The target is FN3con: MHHHHHHLVPRGSPSPPGNLRVTDVTSTSVTLSWEPPPGPITGYRVEYREAGGEWKEVTVPGSETSYTVTGLKPGTEYEFRVRAVNGAGEGPPSSVSVTT

The starting binder is a nanobody: QVQLVESGGGLVQAGGSLRLSCAASGFTVSRYNIHWYRQAPGKEREWVAAITFTDGDTHYADSVKGRFTISRDNAKNTVYLQMNSLKPEDTAVYYCNVNIQRRRGTSRTYWGQGTQVTVSA

Predicted complex (target, then binder):
């Protein structure tokens, strides 16, 4: 097309977020950081649970690459997963676990 | 030390099948999400499939759904990609990877060296 070659149309759901990691842990909170996958991202779904428990979910704006989950139990193992969302849908998760 | 070694690539006719292996050492595959990516000549690396460390949930790119199956053998510490109904557009070097959190603020993504898959018309 005539003057914008970086305009990418999503051809499907996003790839997983890159380099998902825990950047801070307290007795009751966990901070996650990640890299956006290629292409335009409209949001992220951050999900967490105690190992074996039910998933809880938070929606994070696509402009953010970090989120802090609060209200966690001390000394407890939690699983976290982050999925990117674009105009075509929701991608697969990247995951990490950590003990508060 | 963490290492991933892919194998099982080769030359196959369209419509054929291959099974790729990702043998892991230095970590336990059932404790991490394992991903397959591929890269065709002149193209960006693209995500293909993943198996999660929770109960073996599996995820696939739209272009491979229904044709590819990812699985895990914990006893062999190995992840597989069964590729059926192969098409010429599946031709690529296939890589597995893992992202490992070692401590707060520290993680690293490890890649295998890749295995070539070539699908002839």

Numbering runs sequentially along each chain, with no antibody scheme applied. Every verdict on binding, like every structure, comes from a computed prediction, and none is measured.

The site spans two stretches of the target, roughly S15 to V25 and P92 to V96, along with the charged R49, E77, E79 and R81. The binder's CDR3 runs beside target N19 to V25, where binder N99, Q101 and G105 hydrogen-bond to the backbone. Binder H35, W47 and H59 rest on target prolines, while N33 and F53 meet target S95. Each round edits the incumbent, the best binder so far, and is judged against it.

Round 1 tries S107M in CDR3, where the serine hydrogen-bonds to target N19. With methionine in place, predicted binding is far weaker than for the incumbent. The model cannot place the variant reliably, so there are no new contacts to read. A lost hydrogen bond, added bulk or both may be responsible.

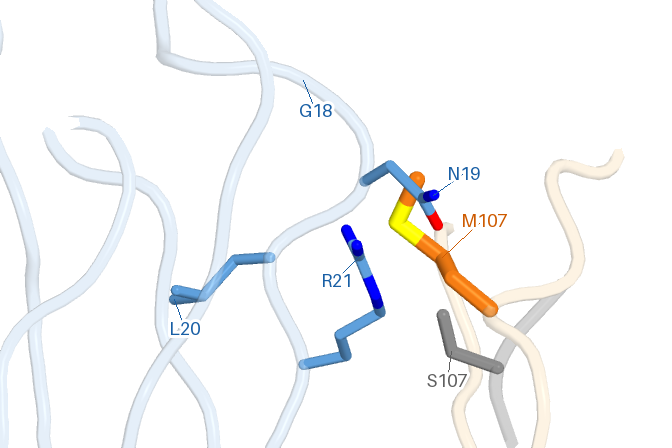
S107M overlaid on the earlier pose near target N19 and R21, with the old side chain gray, the new one orange and target residues blue. These views use one predicted model apiece and draw its polar contacts as dashes; the text goes by what most predictions agree on, which may be fewer bonds.

Round 2 tries R104Y in CDR3. The arginine lies against target D24 and V25 and forms a salt bridge with D24. Relative to the incumbent, the edit raises predicted affinity and is carried forward. Tyrosine settles against target V22, V25 and V98, which suggests that covering these valines is worth more than the charge pair. Nearby, binder N99 gains contact with target N19, while binder S107 shifts its hydrogen bond to that residue's backbone and touches target R21.

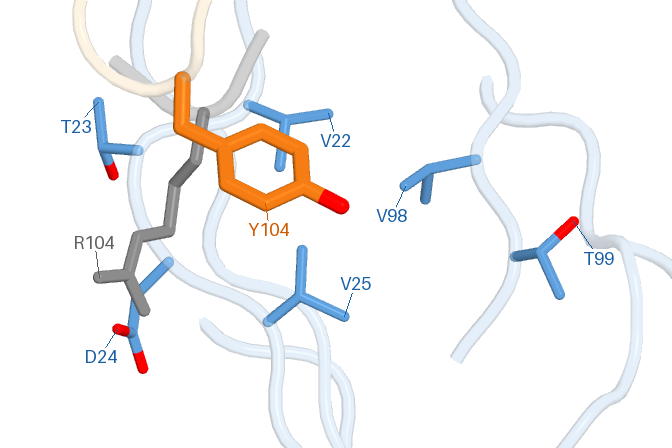
R104Y beside target V22, D24, V25 and V98.

Round 3 combines N33H in CDR1, D55F in CDR2 and Y104K. N33 hydrogen-bonds to target S95 and the P93 backbone, D55 pairs with target R49, and Y104 covers the valines. The prediction is a large impairment, with no dependable bound structure. Removing a salt bridge and putting charge on a nonpolar patch could both hurt.

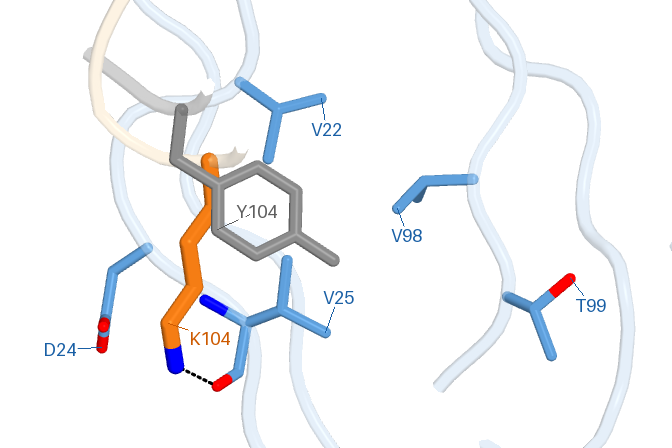
Y104K near target V22, V25 and V98.

Round 4 makes D55Q and H59V in CDR2, with T106W in CDR3. D55 pairs with target R49, H59 rests on target P92 and P93, and T106 grazes target R21. With these edits, modelled binding is far weaker. Glutamine cannot form the salt bridge and valine may cover the prolines poorly, but neither effect is isolated.

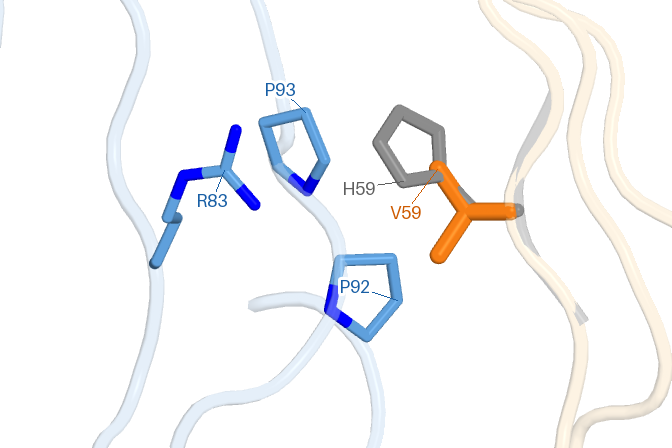
H59V overlaid on the earlier pose near target R83, P92 and P93.

Round 5 brings T54P in CDR2, with Q101P and Y104R. T54 touches target E79, Q101 lies along target R21 and V22 and bonds to the V22 backbone, and Y104 covers the valines. Against the incumbent, the set sharply lowers predicted affinity. Prolines may distort both loops, and the arginine undoes an earlier gain.

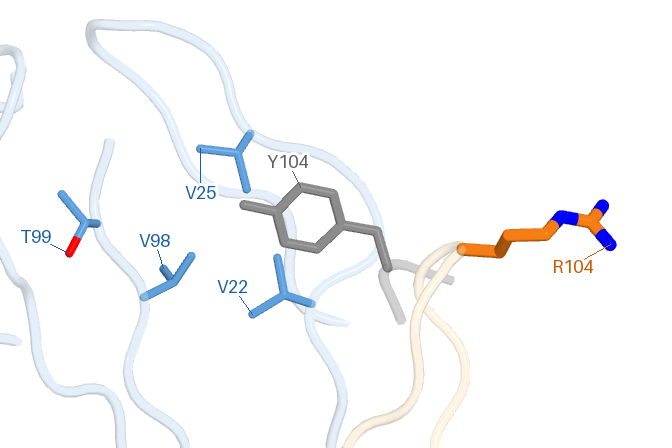
Y104R overlaid on the earlier pose near target V22, V25 and V98.

Round 6 joins H35V in CDR1 to T106W and T109S in CDR3. H35 sits on target P16, T106 skims target R21, and T109 hydrogen-bonds to target N19. The computed verdict is a large loss. Valine may fall short of the proline, or tryptophan may crowd the loop, but no reliable structure settles the matter.

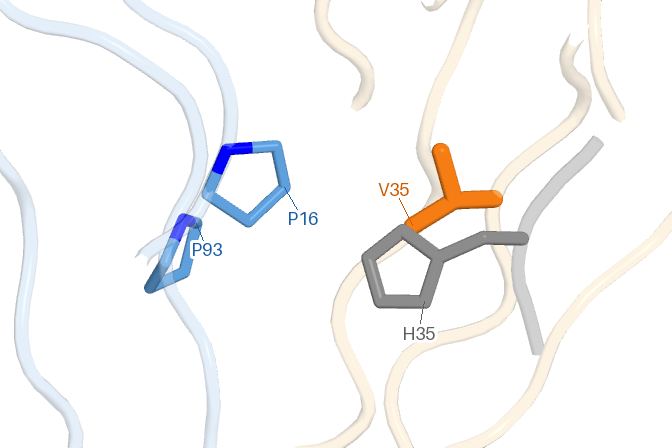
H35V near target P16 and P93.

Round 7 tests F53P alone. This CDR2 phenylalanine lies across target S95, V96 and S97. With proline in place, binding is predicted to be far weaker. In this incumbent, at least, the loop seems to need either the ring's contacts or a backbone shape that proline restricts.

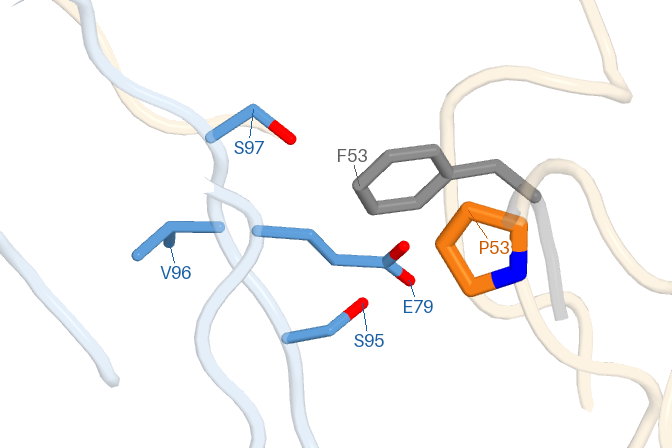
F53P beside target S95, V96 and S97.

Round 8 makes N99L, Q101M and S107Y, whose original side chains hydrogen-bond to the target backbone at L20, V22 and N19 respectively. Together they lower expected affinity far below the incumbent's. Exposed backbone needs polar partners, and these more hydrophobic replacements probably serve it badly.

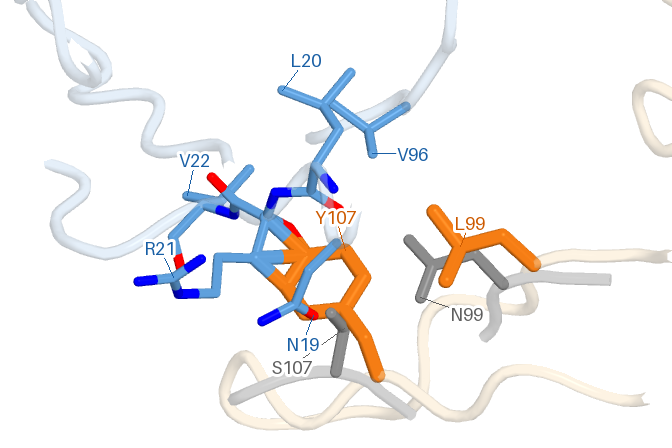
S107Y and N99L near target N19, L20, R21 and V22.

Round 9 tries F53Y, N99W and T109N. F53 covers target S95 to S97, N99 touches target N19 and bonds to the L20 backbone, and T109 bonds to target N19. A severe impairment is predicted. The bulky tryptophan is a plausible cause, though it is not tested alone.

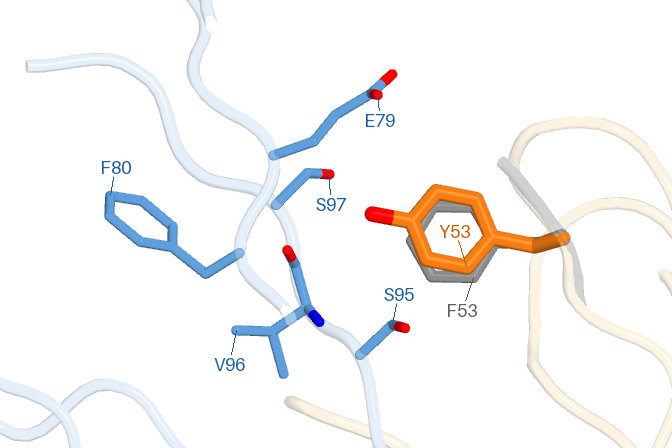
F53Y overlaid on the earlier pose near target E79 and S95 to S97.

Round 10 combines T54K, S107E and T109Q. T54 contacts target E79, while S107 and T109 both hydrogen-bond to target N19. With the three in place, computed binding is much weaker. Longer side chains may not fit around that asparagine, whatever lysine might gain near the glutamate.

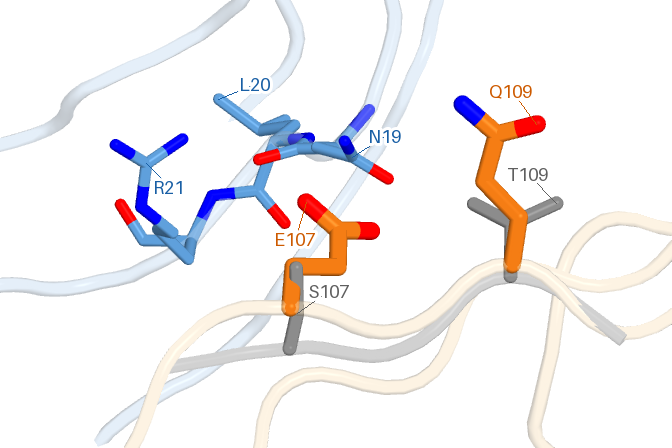
S107E and T109Q overlaid on the earlier pose near target N19 to R21.

Round 11 alters the same contacts with T54Q, S107W and T109R. Compared with the incumbent, this greatly lowers predicted affinity. Crowding near target N19 is again a reasonable guess, without a trustworthy structure to confirm it.

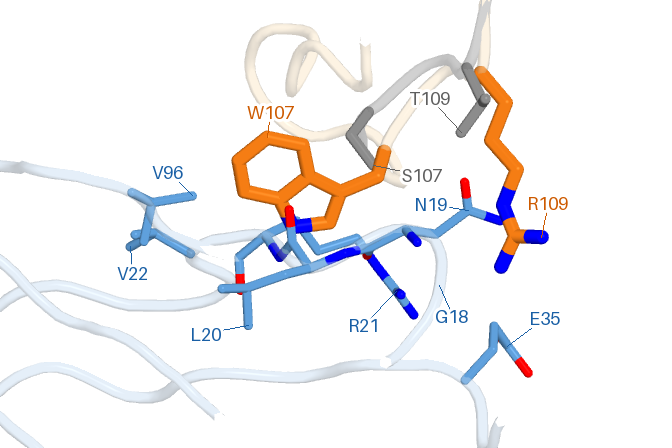
S107W and T109R overlaid on the earlier pose near target G18 to V22.

Round 12 isolates S107H, replacing the serine that bonds to the target's N19 backbone and touches its R21. The prediction is a large drop. Since histidine can also form hydrogen bonds, polarity alone seems insufficient, and the size and geometry of serine probably matter.

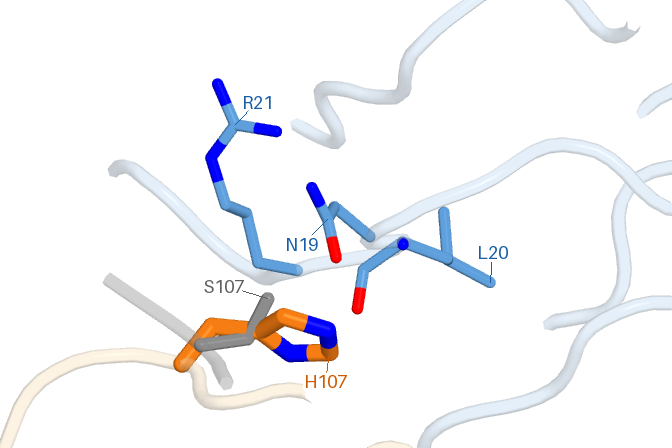
S107H overlaid on the earlier pose near target N19 to R21.

Round 13 makes H35F, T52L and N99H. H35 rests on target P16, T52 in CDR2 brushes target P93, and N99 meets target N19 and L20. With these edits, predicted binding is far weaker. All three add bulk, which may prevent a close approach.

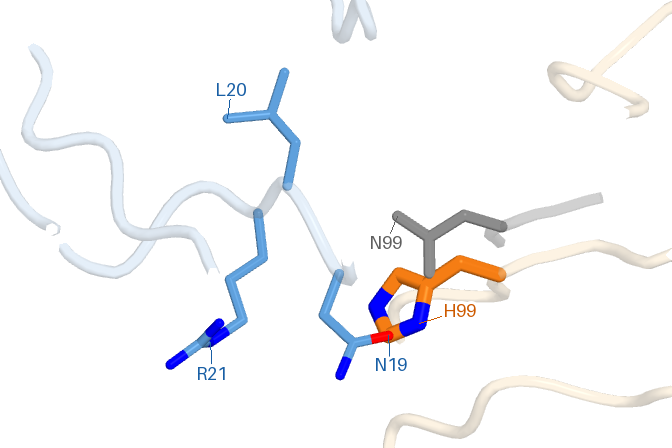
N99H near target N19, L20 and R21.

Round 14 tries N33D, N99E and Y104L. N33 bonds to target S95 and the P93 backbone, N99 bonds to the target's L20 backbone, and Y104 covers the valines. Against the incumbent, the set raises predicted affinity, and all three edits are kept. D33 now presses on target S95 and bonds to both its side chain and its backbone. E99 bonds to the target's N19 backbone, and L104 touches target V22, T23 and D24. Binder S107 returns to the side chain of target N19, and binder T109 loses its bond. The closer hold on target S95 may help, but the gain belongs to the set.

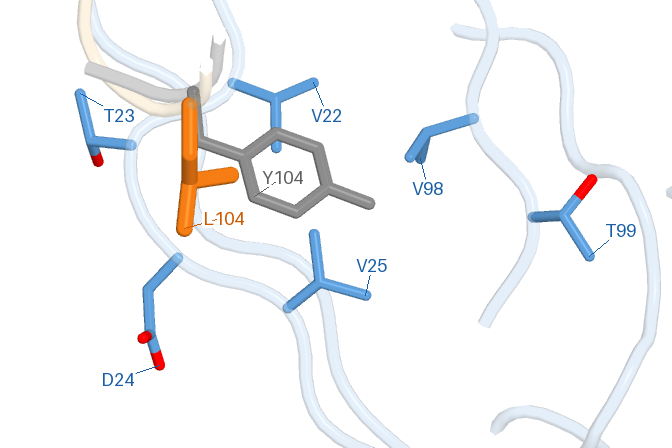
Y104L beside target V22, T23, D24 and V25.

Round 15 combines F53P, D57E and T109S. F53 covers target S95 to S97, D57 in CDR2 hardly reaches target R81, and T109 now has no lasting contact. The prediction is an improvement, and this becomes the incumbent. E57 forms a salt bridge with target R81, P53 touches only target S95, and S109 stays free. Binder D33 and W47 gain contact with target S94 and S15 respectively, while binder T54 leaves target W55 and E79. F53P alone fares badly in round 7, so its effect appears to depend on context, perhaps on the new salt bridge or the edits inherited from round 14.

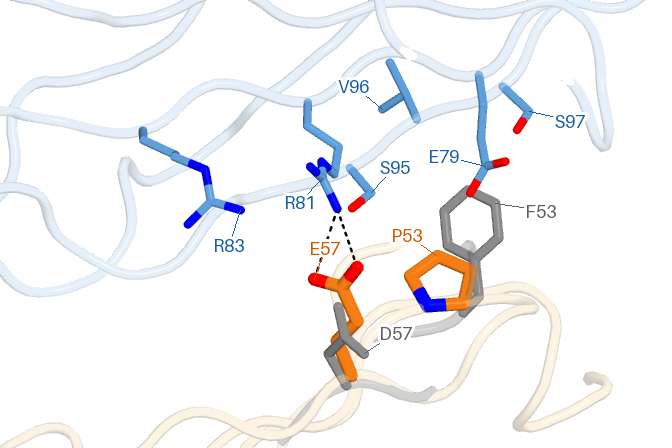
F53P and D57E near target E79, R81 and S95.

Round 16 makes T52K, G105A and S107G. T52 grazes target P93, the G105 backbone bonds to target R21 and V22, and S107 bonds to target N19. With these in place, modelled binding is far weaker. Alanine may disfavor a conformation open to glycine, and position 107 loses its hydroxyl.

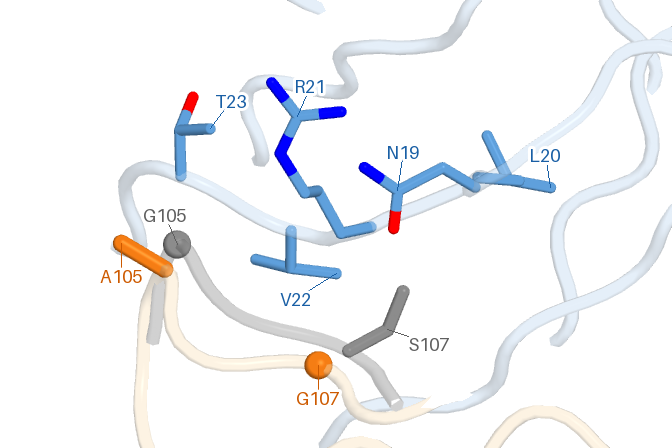
G105A and S107G near target N19, R21 and V22.

Round 17 tries R31T, D33N and P53Y. R31 in CDR1 pairs with target E77, D33 holds target S94 and S95, and P53 touches target S95. Predicted affinity stays near that of the incumbent, which is retained. T31 loses the salt bridge, and N33 keeps only a bond to target S95. However, Y53 touches target E79 and S95 and bonds to target S97, and T54 regains target E79. Gains and losses plausibly cancel.

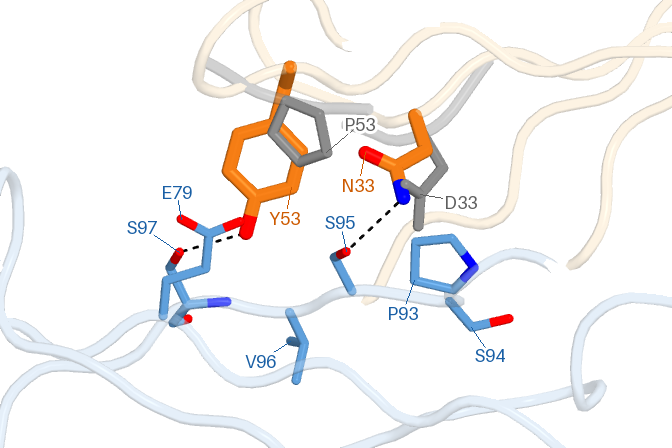
D33N and P53Y near target E79, S95 and S97.

Round 18 makes T52I, E57D and L104I, at residues that respectively skim target P93, pair with target R81 and touch target V22. The prediction is a probable wash, and the incumbent stands. I52 leans on target R81, D57 keeps the salt bridge, and I104 reaches target V22, T23 and V25. Binder T54 picks up target E79, but P53 leaves target S95 and D55 loses target R49, which may offset the gains.

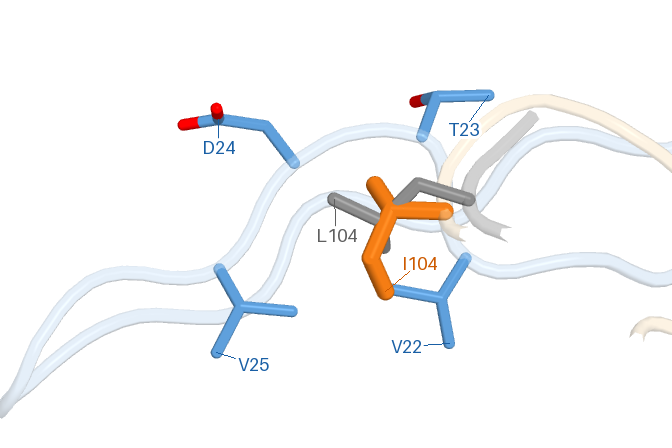
L104I beside target V22, T23 and V25.

The best design overall comes from round 15. It carries N33D, F53P, D57E, N99E, R104L and T109S, has a confidently modelled interface, and is predicted to bind far better than the start: QVQLVESGGGLVQAGGSLRLSCAASGFTVSRYDIHWYRQAPGKEREWVAAITPTDGETHYADSVKGRFTISRDNAKNTVYLQMNSLKPEDTAVYYCNVEIQRRLGTSRSYWGQGTQVTVSA

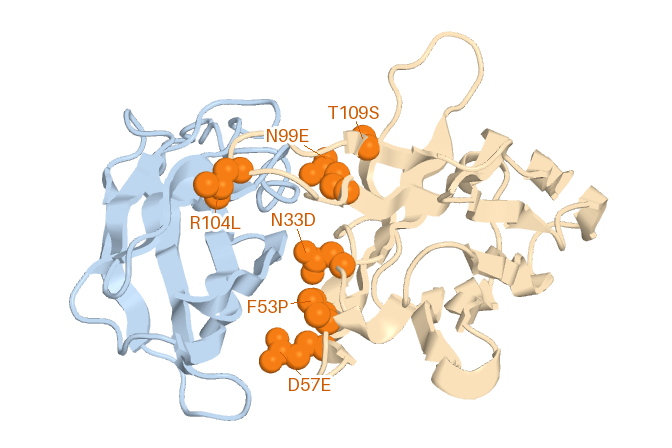
The final complex, with the target pale blue, the binder pale orange and side chains that differ from the start as orange spheres.

The predictions favor a binder whose CDR3 hydrogen-bonds along target N19 to V22, using glutamate or asparagine at 99, glutamine at 101, glycine at 105 and serine at 107. Binder position 104 does best with an uncharged, largely hydrophobic side chain such as tyrosine, leucine or isoleucine. Single edits support the preferences at 104 and 107, whereas the others rest on contacts and combined edits.

Elsewhere, the favored binder holds target S95 with D33 and covers the target prolines with H35, W47 and H59. Its R31, D55 and E57 complement target E77, R49 and R81, and position 53 accepts an aromatic ring or, in a suitable background, proline. The predictions argue most directly against enlarging serine 107. Less directly, they warn against rings or hydrophobic groups at 99, positive charge at 104, and replacing the residues that bond to the target's V22 backbone.